# Nanobody mutations against a Mesorhizobium plasmid stabilization protein

The target was a plasmid stabilization protein from Mesorhizobium.

Target sequence: MSYRVFFSRSAEEDFLSIIDFIAADNPARAFSFVDDLQRRVVELLAAFPKSGRSYGSFRYTVFGNYVVAYDIDETSKAVYVLLVSEGHRLWREVLDGRT

Starting nanobody, numbered sequentially along the chain: QVQLQESGGGLVQAGGSLRLSCAASGRTDELLTMGWFRQAPGKEREFVATILLTLGRTYYTDSVKGRFTISRDNAKNTVYLQMNSLKPDDTAVYYCAARLFVSAGYMLESYVDYWGQGTQVTVSS

Modelled complex:
């Protein structure tokens, strides 16, 4: 059975920041890129939430240049996306501050 | 699945106001974005307004800015479109739209996940 995937308020803000960054140069690309990213995140994590690498009690996976960090609740069969960040940024410190 | 039901359409004189409502039912906790489109006779359906359900940010097409206001209830399963200073050009079928994902500014029709049946708004001179 697949998991339900939810985005924290902070993860939603992360997607908006990515949209704003890309849209400065290419608004149409910003929309399509972030829409595709959101869909791919949900598809992967709904089917294979344990495929990500461990970071403490959290997991993360990579989509191109972006890291997606999340938590799994096995009792409710839910995945909570907590962070979306470019991989070269200090995302582990940001994630730690959110949790 | 999510079902969307619009209400509040009707006939109004130019300069008047109407408030549209859209109630979402079903698995609404997965919705991130709701909004409104409209389709005038013989024209393509066009974006009107969107609201991010969790973050509360709103976006409007230029022709309605300052006149229309989109808002949501506390449960985040009903959105409203307050339409003030209505013009004959606002005459259209208004459609509620919802997405499972965050939208940036405007909402593209091809990315809408759920549609309502539409409610007619007619603005007479």
């Amino acid at each position: 059975m697949s998991y339900r995937v939810f985005f924290s308020r902070s993860a939603e803000e992360d997607f908006l920041s990515i949209i704003d960054f890309i849209a400065a140069d290419n608004p149409a690309r910003a929309f399509s890129f972030v829409d595709d990213l959101q869909r791919r995140v949900v598809e992967l994590l709904a089917a294979f939430p344990k495929s990500g690498r461990s970071y403490g009690s959290f997991r993360y996976t990579v989509f191109g240049n972006y890291v997606v960090a999340y938590d799994i609740d096995e009792t409710s069969k839910a995945v909570y996306v907590l962070l979306v960040s470019e991989g070269h940024r200090l995302w582990r410190e940001v994630l730690d501050g959110r949790t | 699945q999510v079902q969307l039901q619009e209400s509040g359409g009707g006939l109004v004189q130019a300069g008047g106001s109407l408030r549209l409502s859209c109630a979402a039912s079903g698995r609404t906790d997965e919705l991130l974005t709701m909004g409104w489109f409209r389709q005038a006779p013989g024209k393509e359906r066009e974006f009107v307004a969107t609201i991010l359900l969790t973050l509360g940010r709103t976006y409007y097409t230029d022709s309605v800015k300052g006149r229309f206001t989109i808002s949501r209830d506390n449960a985040k399963n009903t959105v409203y479109l307050q339409m003030n200073s209505l013009k004959p050009d606002d005459t259209a079928v208004y459609y509620c739209a919802a997405r499972l994902f965050v939208s940036a500014g405007y909402m593209l029709e091809s990315y809408v996940d759920y549609w309502g049946q539409g409610t007619q708004v007619t603005v007479s001179s």

All structures and binding outcomes described here were computed, and none was measured.

## R27G, L55A and L108I

R27G, L55A and L108I together greatly weakened predicted affinity relative to the starting design. No reliable binding mode emerged, so only the old contacts could be read. In the binder, R27 had rested against target R4, L108 against target F31, and L55 across target R9, E12, E13 and L16. Alanine probably covered too little of that helical surface, though the other mutations may have contributed.

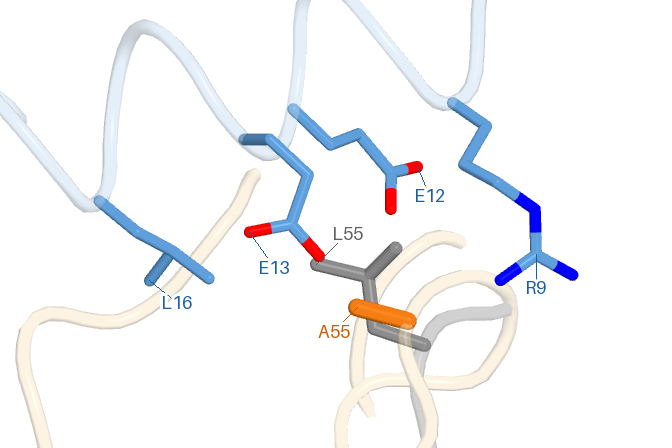
L55A beside target R9, E12, E13 and L16, with the old side chain gray, the new one orange and target residues blue. Dashes in these pictures mark polar contacts in a single prediction; the text counts only contacts that most of the models share.

## L52N, R57K and L108K

In the model, L52N, R57K and L108K seemed to hurt binding. In CDR2, N52 traded leucine's contact with target L16 for a hydrogen bond to target E12. K57 still reached L16, but binder L55 no longer did, and K108 in CDR3 lost its hold on target F31. I suspect the lost hydrophobic contact outweighed the new bond. The starting design remained the parent.

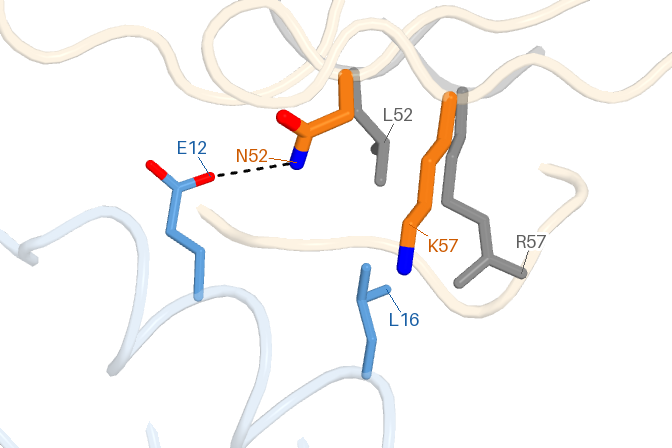
R57K and L52N with target E12 and L16.

## L32H, R99W and L108V

My reading of the prediction was that L32H, R99W and L108V weakened binding severely. The mutant could not be placed with confidence. Binder L32 had touched target E12, and L108 target F31, while R99 in CDR3 had formed a salt bridge with target D35. Tryptophan cannot supply that charge, which was one plausible cause.

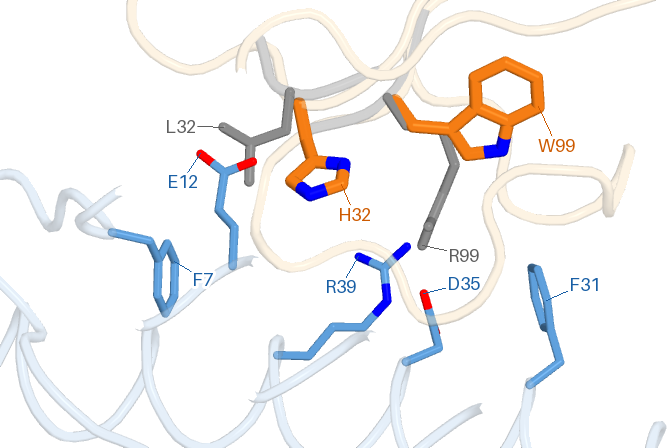
L32H and R99W, overlaid on the parent's pose, with target F7, E12, F31, D35 and R39.

## L32Y, T54E and F101I

Once L32Y, T54E and F101I were made, the predicted interaction was badly undermined, leaving no credible complex. Binder L32 and T54 had both contacted target E12, the threonine through a hydrogen bond, so a glutamate at 54 would probably have been repelled. Isoleucine also removed the flat ring that binder F101 had laid against target Q38 and R39.

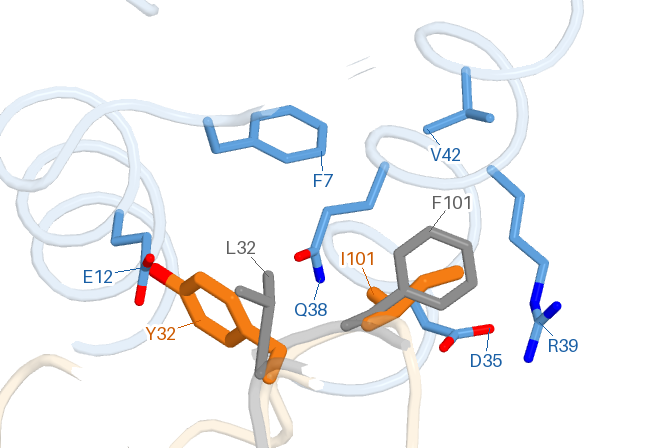
F101I and L32Y, overlaid on the parent's pose, with target F7, E12, D35, Q38, R39 and V42.

## E30I, L32I and L55R

Combining E30I, L32I and L55R sharply lowered computed affinity, and the pose became uncertain. Isoleucine could not keep binder E30's salt bridge to target R4, and it reshaped the side chain at 32, beside target E12. Arginine at 55 might have suited the acidic E12 and E13 of the target, but it also brought charge toward R9 and L16.

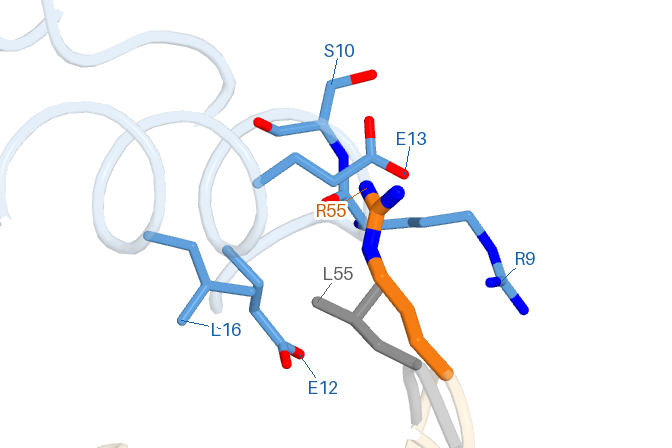
L55R, overlaid on the parent's pose, with target R9, S10, E12, E13 and L16.

## E30G, L32Y and L52N

E30G, L32Y and L52N appeared to help predicted binding. In CDR1, Y32 kept the contact with target E12, added one with F7 and hydrogen-bonded to the F7 backbone, a job that leucine's side chain cannot do. N52 again bonded to target E12. These gains apparently outweighed two losses: G30 gave up the salt bridge to target R4, and binder D113 lost its bridge to target R39.

L32Y and L52N had each appeared in a poorer mutant, a reminder that a combination says little about any one member. This mutant became the parent.

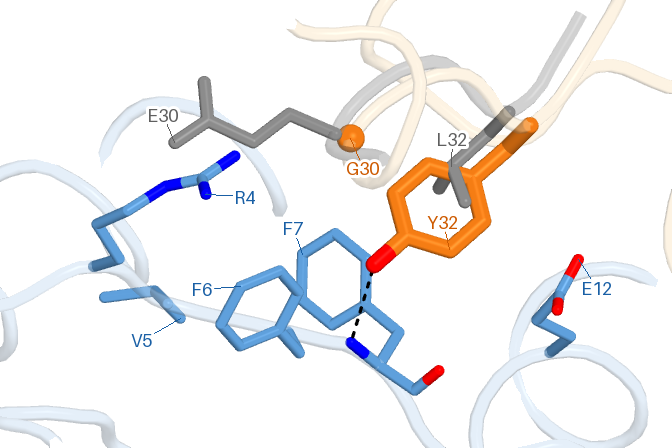
L32Y and E30G with target R4, V5, F6, F7 and E12.

## G30E, Y32Q and Y111S

My estimate from the model was that G30E, Y32Q and Y111S weakened binding greatly. Glutamate returned to position 30, yet no dependable pose was found. The mutant had lost two aromatic rings, binder Y32 against target F7 and E12, and Y111 against target D35. Glutamine and serine can form hydrogen bonds, but probably offered too little surface in their place.

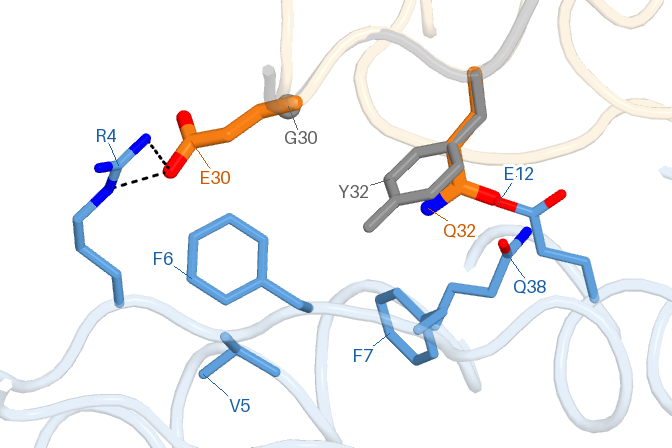
Y32Q and G30E with target R4, V5, F6, F7, E12 and Q38.

## R27I

With R27I alone, the modelled interaction was strengthened. Binder R27 had sat against target R4, one positive charge beside another, whereas I27 made no lasting contact with the target. The gain therefore probably came from relieving repulsion. R27G had removed that charge too, but its companion mutations could have masked any benefit. R27I was carried forward.

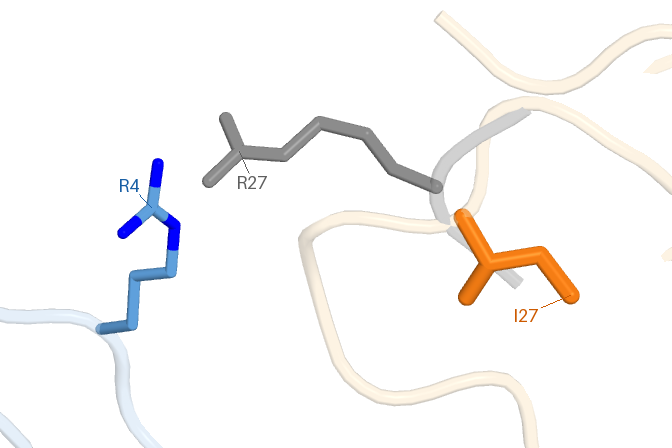
R27I with target R4.

## L55H, R99Y and Y106V

L55H, R99Y and Y106V greatly reduced predicted affinity, and the complex could not be modelled convincingly. Binder Y106 had only grazed target F31, so I would look first to the other two sites. Histidine put a polar ring where L55 had lain along the target helix, and tyrosine at 99 removed the charge that paired with target D35.

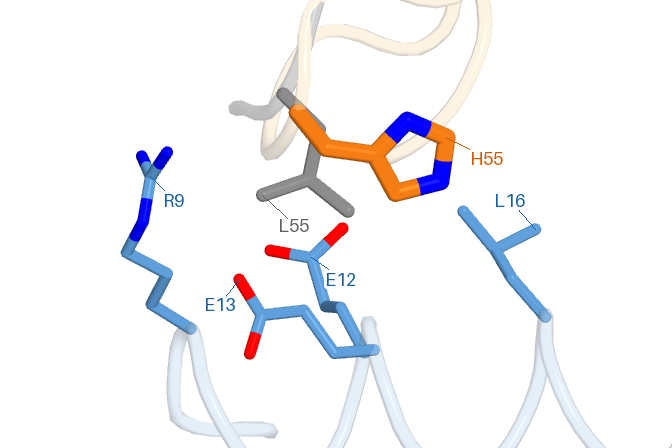
L55H, overlaid on the parent's pose, with target R9, E12, E13 and L16.

## L55T

L55T by itself seemed to hurt computed binding badly, and it left no trustworthy pose. Leucine in this CDR2 position had spanned target L16 and the side chains of R9, E12 and E13, whose carbon stems can offer a nonpolar surface despite their charged tips. Threonine is shorter, more polar and branched near the backbone, and probably could not fill that space. A need for leucine's shape and hydrophobicity would also fit the alanine, arginine and histidine mutants.

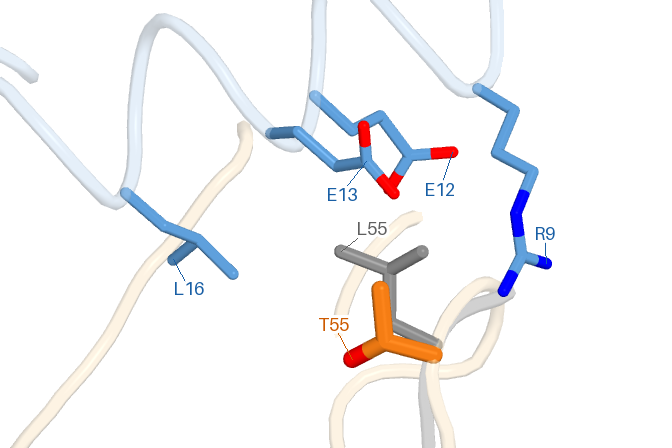
L55T, overlaid on the parent's pose, with target R9, E12, E13 and L16.

## Y32S, T54I and V102L

I took the prediction for Y32S, T54I and V102L to mean much weaker binding. With no reliable complex, there were several suspects. Serine was too short to mimic binder Y32 at target F7, and isoleucine lacked the hydroxyl with which T54 could bond to target E12. Binder V102 had nestled among target E12, F15, L16 and Q38, where leucine may have been too large.

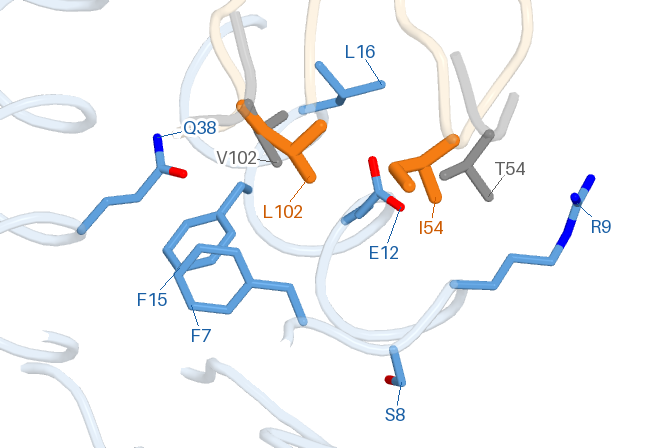
V102L and T54I, overlaid on the parent's pose, with target F7, S8, R9, E12, F15, L16 and Q38.

## G30M, R99Y and F101L

After G30M, R99Y and F101L, the expected interaction was severely undermined and the binding mode was unresolved. Binder G30 had held no persistent contact, so the contacts said little about methionine there. R99Y again removed the salt bridge partner of target D35, and leucine offered less surface than binder F101 had spread over target Q38, R39 and V42.

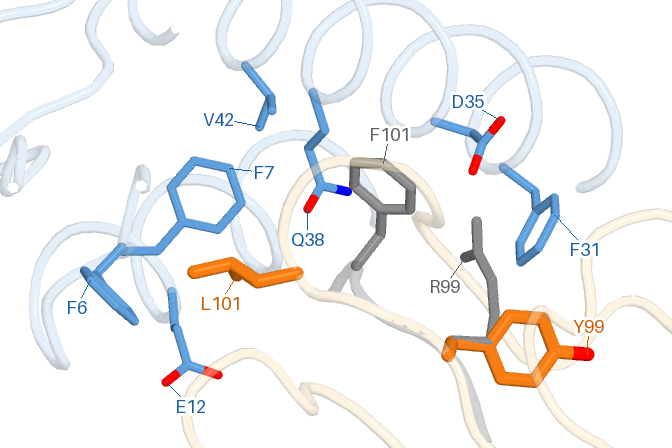
F101L and R99Y, overlaid on the parent's pose, with target F6, F7, E12, F31, D35, Q38 and V42.

## T54S, L55E and Y111S

T54S, L55E and Y111S caused a large drop in predicted affinity, with no convincing pose. Serine preserved a hydroxyl at 54, but glutamate replaced the sensitive L55 with a negative charge beside target E12 and E13. That alone might have sufficed, although Y111S also removed a ring from target F31 and D35.

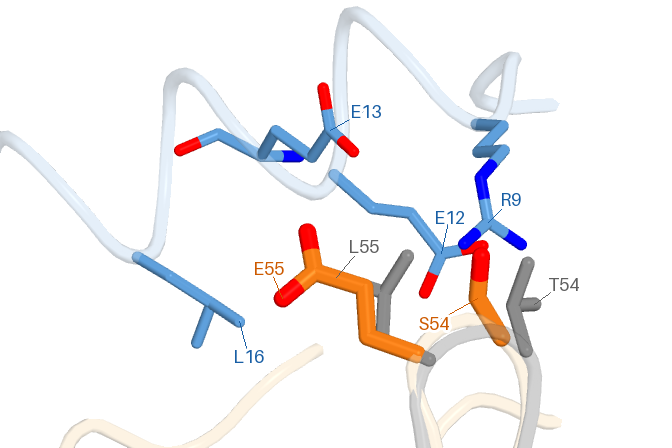
L55E and T54S, overlaid on the parent's pose, with target R9, E12, E13 and L16.

## D29G, T54N and Y111W

D29G, T54N and Y111W seemed to help binding in the model. In CDR3, W111 kept tyrosine's contacts with target F31 and D35, extended to S32 and gained a backbone hydrogen bond with R39. Binder Y106 also settled against F31. N54 preserved the hydrogen bonds with target R9 and E12, though it lay less closely against R9. D29 had merely brushed target R4 and F6, and glycine still skimmed F6.

The larger indole was my favored explanation, but it was never tested alone. All three mutations passed into the new parent.

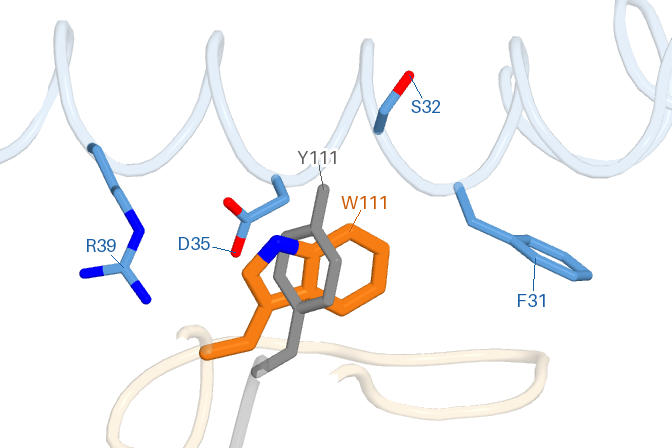
Y111W with target F31, S32, D35 and R39.

## T28L, Y32I and F101W

My reading was that T28L, Y32I and F101W weakened predicted binding greatly. The mutant had no well-defined placement. Binder T28 had made a backbone hydrogen bond with target R4, which leucine need not have broken. Isoleucine, however, could not reproduce Y32's bond to the target F7 backbone, and tryptophan at 101 may have crowded target Q38, R39 and V42.

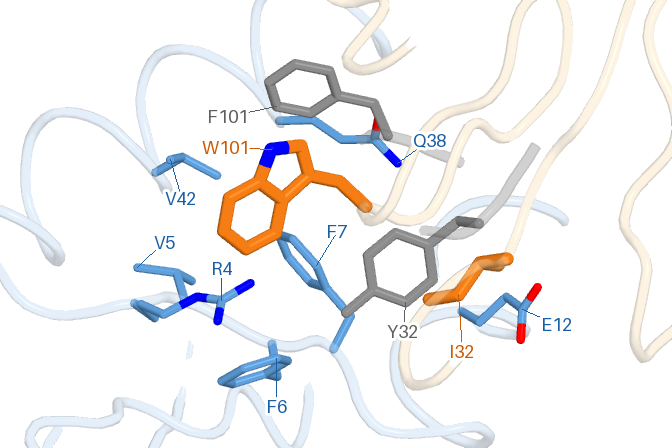
F101W and Y32I with target R4, V5, F6, F7, E12, Q38 and V42.

## G30K, R99E and Y106F

Once G30K, R99E and Y106F were introduced, the computed interaction was heavily undermined, and no pose could be trusted. Phenylalanine kept the ring that binder Y106 had set against target F31, while lysine added bulk and charge where G30 had skimmed target F6. The likeliest cause was R99E, which could have relieved repulsion from target R39 but set an acid opposite D35.

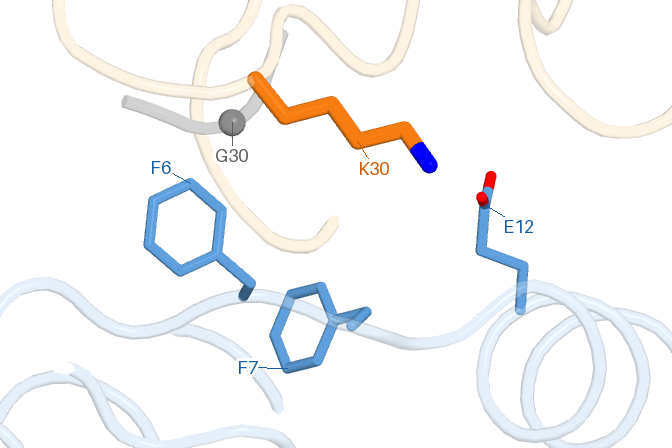
G30K, overlaid on the parent's pose, with target F6, F7 and E12.

## The resulting design and what the target wants

The best design carried R27I, D29G, E30G, L32Y, L52N, T54N and Y111W. Its interface was modelled with confidence, and its predicted binding was far better than that of the starting design.

Final sequence: QVQLQESGGGLVQAGGSLRLSCAASGITGGLYTMGWFRQAPGKEREFVATINLNLGRTYYTDSVKGRFTISRDNAKNTVYLQMNSLKPDDTAVYYCAARLFVSAGYMLESWVDYWGQGTQVTVSS

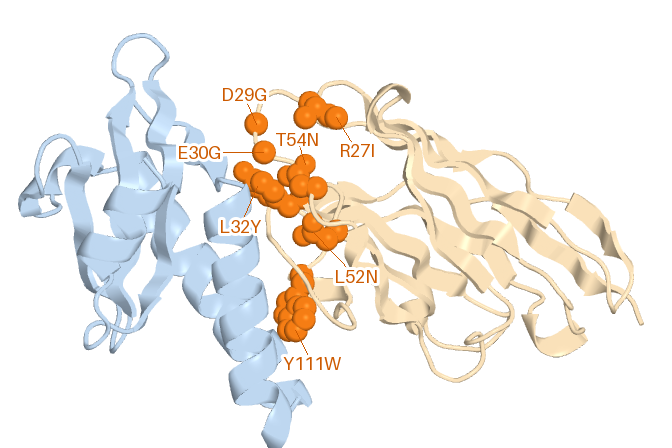
The whole final complex, with the target pale blue, the binder pale orange and side chains that differ from the start as orange spheres.

In CDR1, the predictions favored an uncharged residue at 27, near target R4, and a tyrosine at 32 that could both lie against target F7 and bond to its backbone. Glycine was tolerated at 29 and 30, despite their original salt bridges to R4.

In CDR2, they favored leucine at 55, the clearest requirement, with neutral hydrogen-bonding side chains at 52 and 54 facing target E12. Binder R57 ended in a salt bridge with target D20.

In CDR3, they favored arginine at 99 for target D35, phenylalanine at 101 over Q38, R39 and V42, and compact V102 and A104 against the target's F15, L16 and I19. Aromatic residues at 106 and 111 covered target F31, with tryptophan at 111 in the best design. These preferences rested on contacts and combined mutations, so they were less certain.

Above all, the predictions argued against shortening L55 or making it polar. More tentatively, they disfavored losing the rings at 32 and 111, resizing F101, removing the charge at 99, and placing like charges opposite target R4, E12 or D35.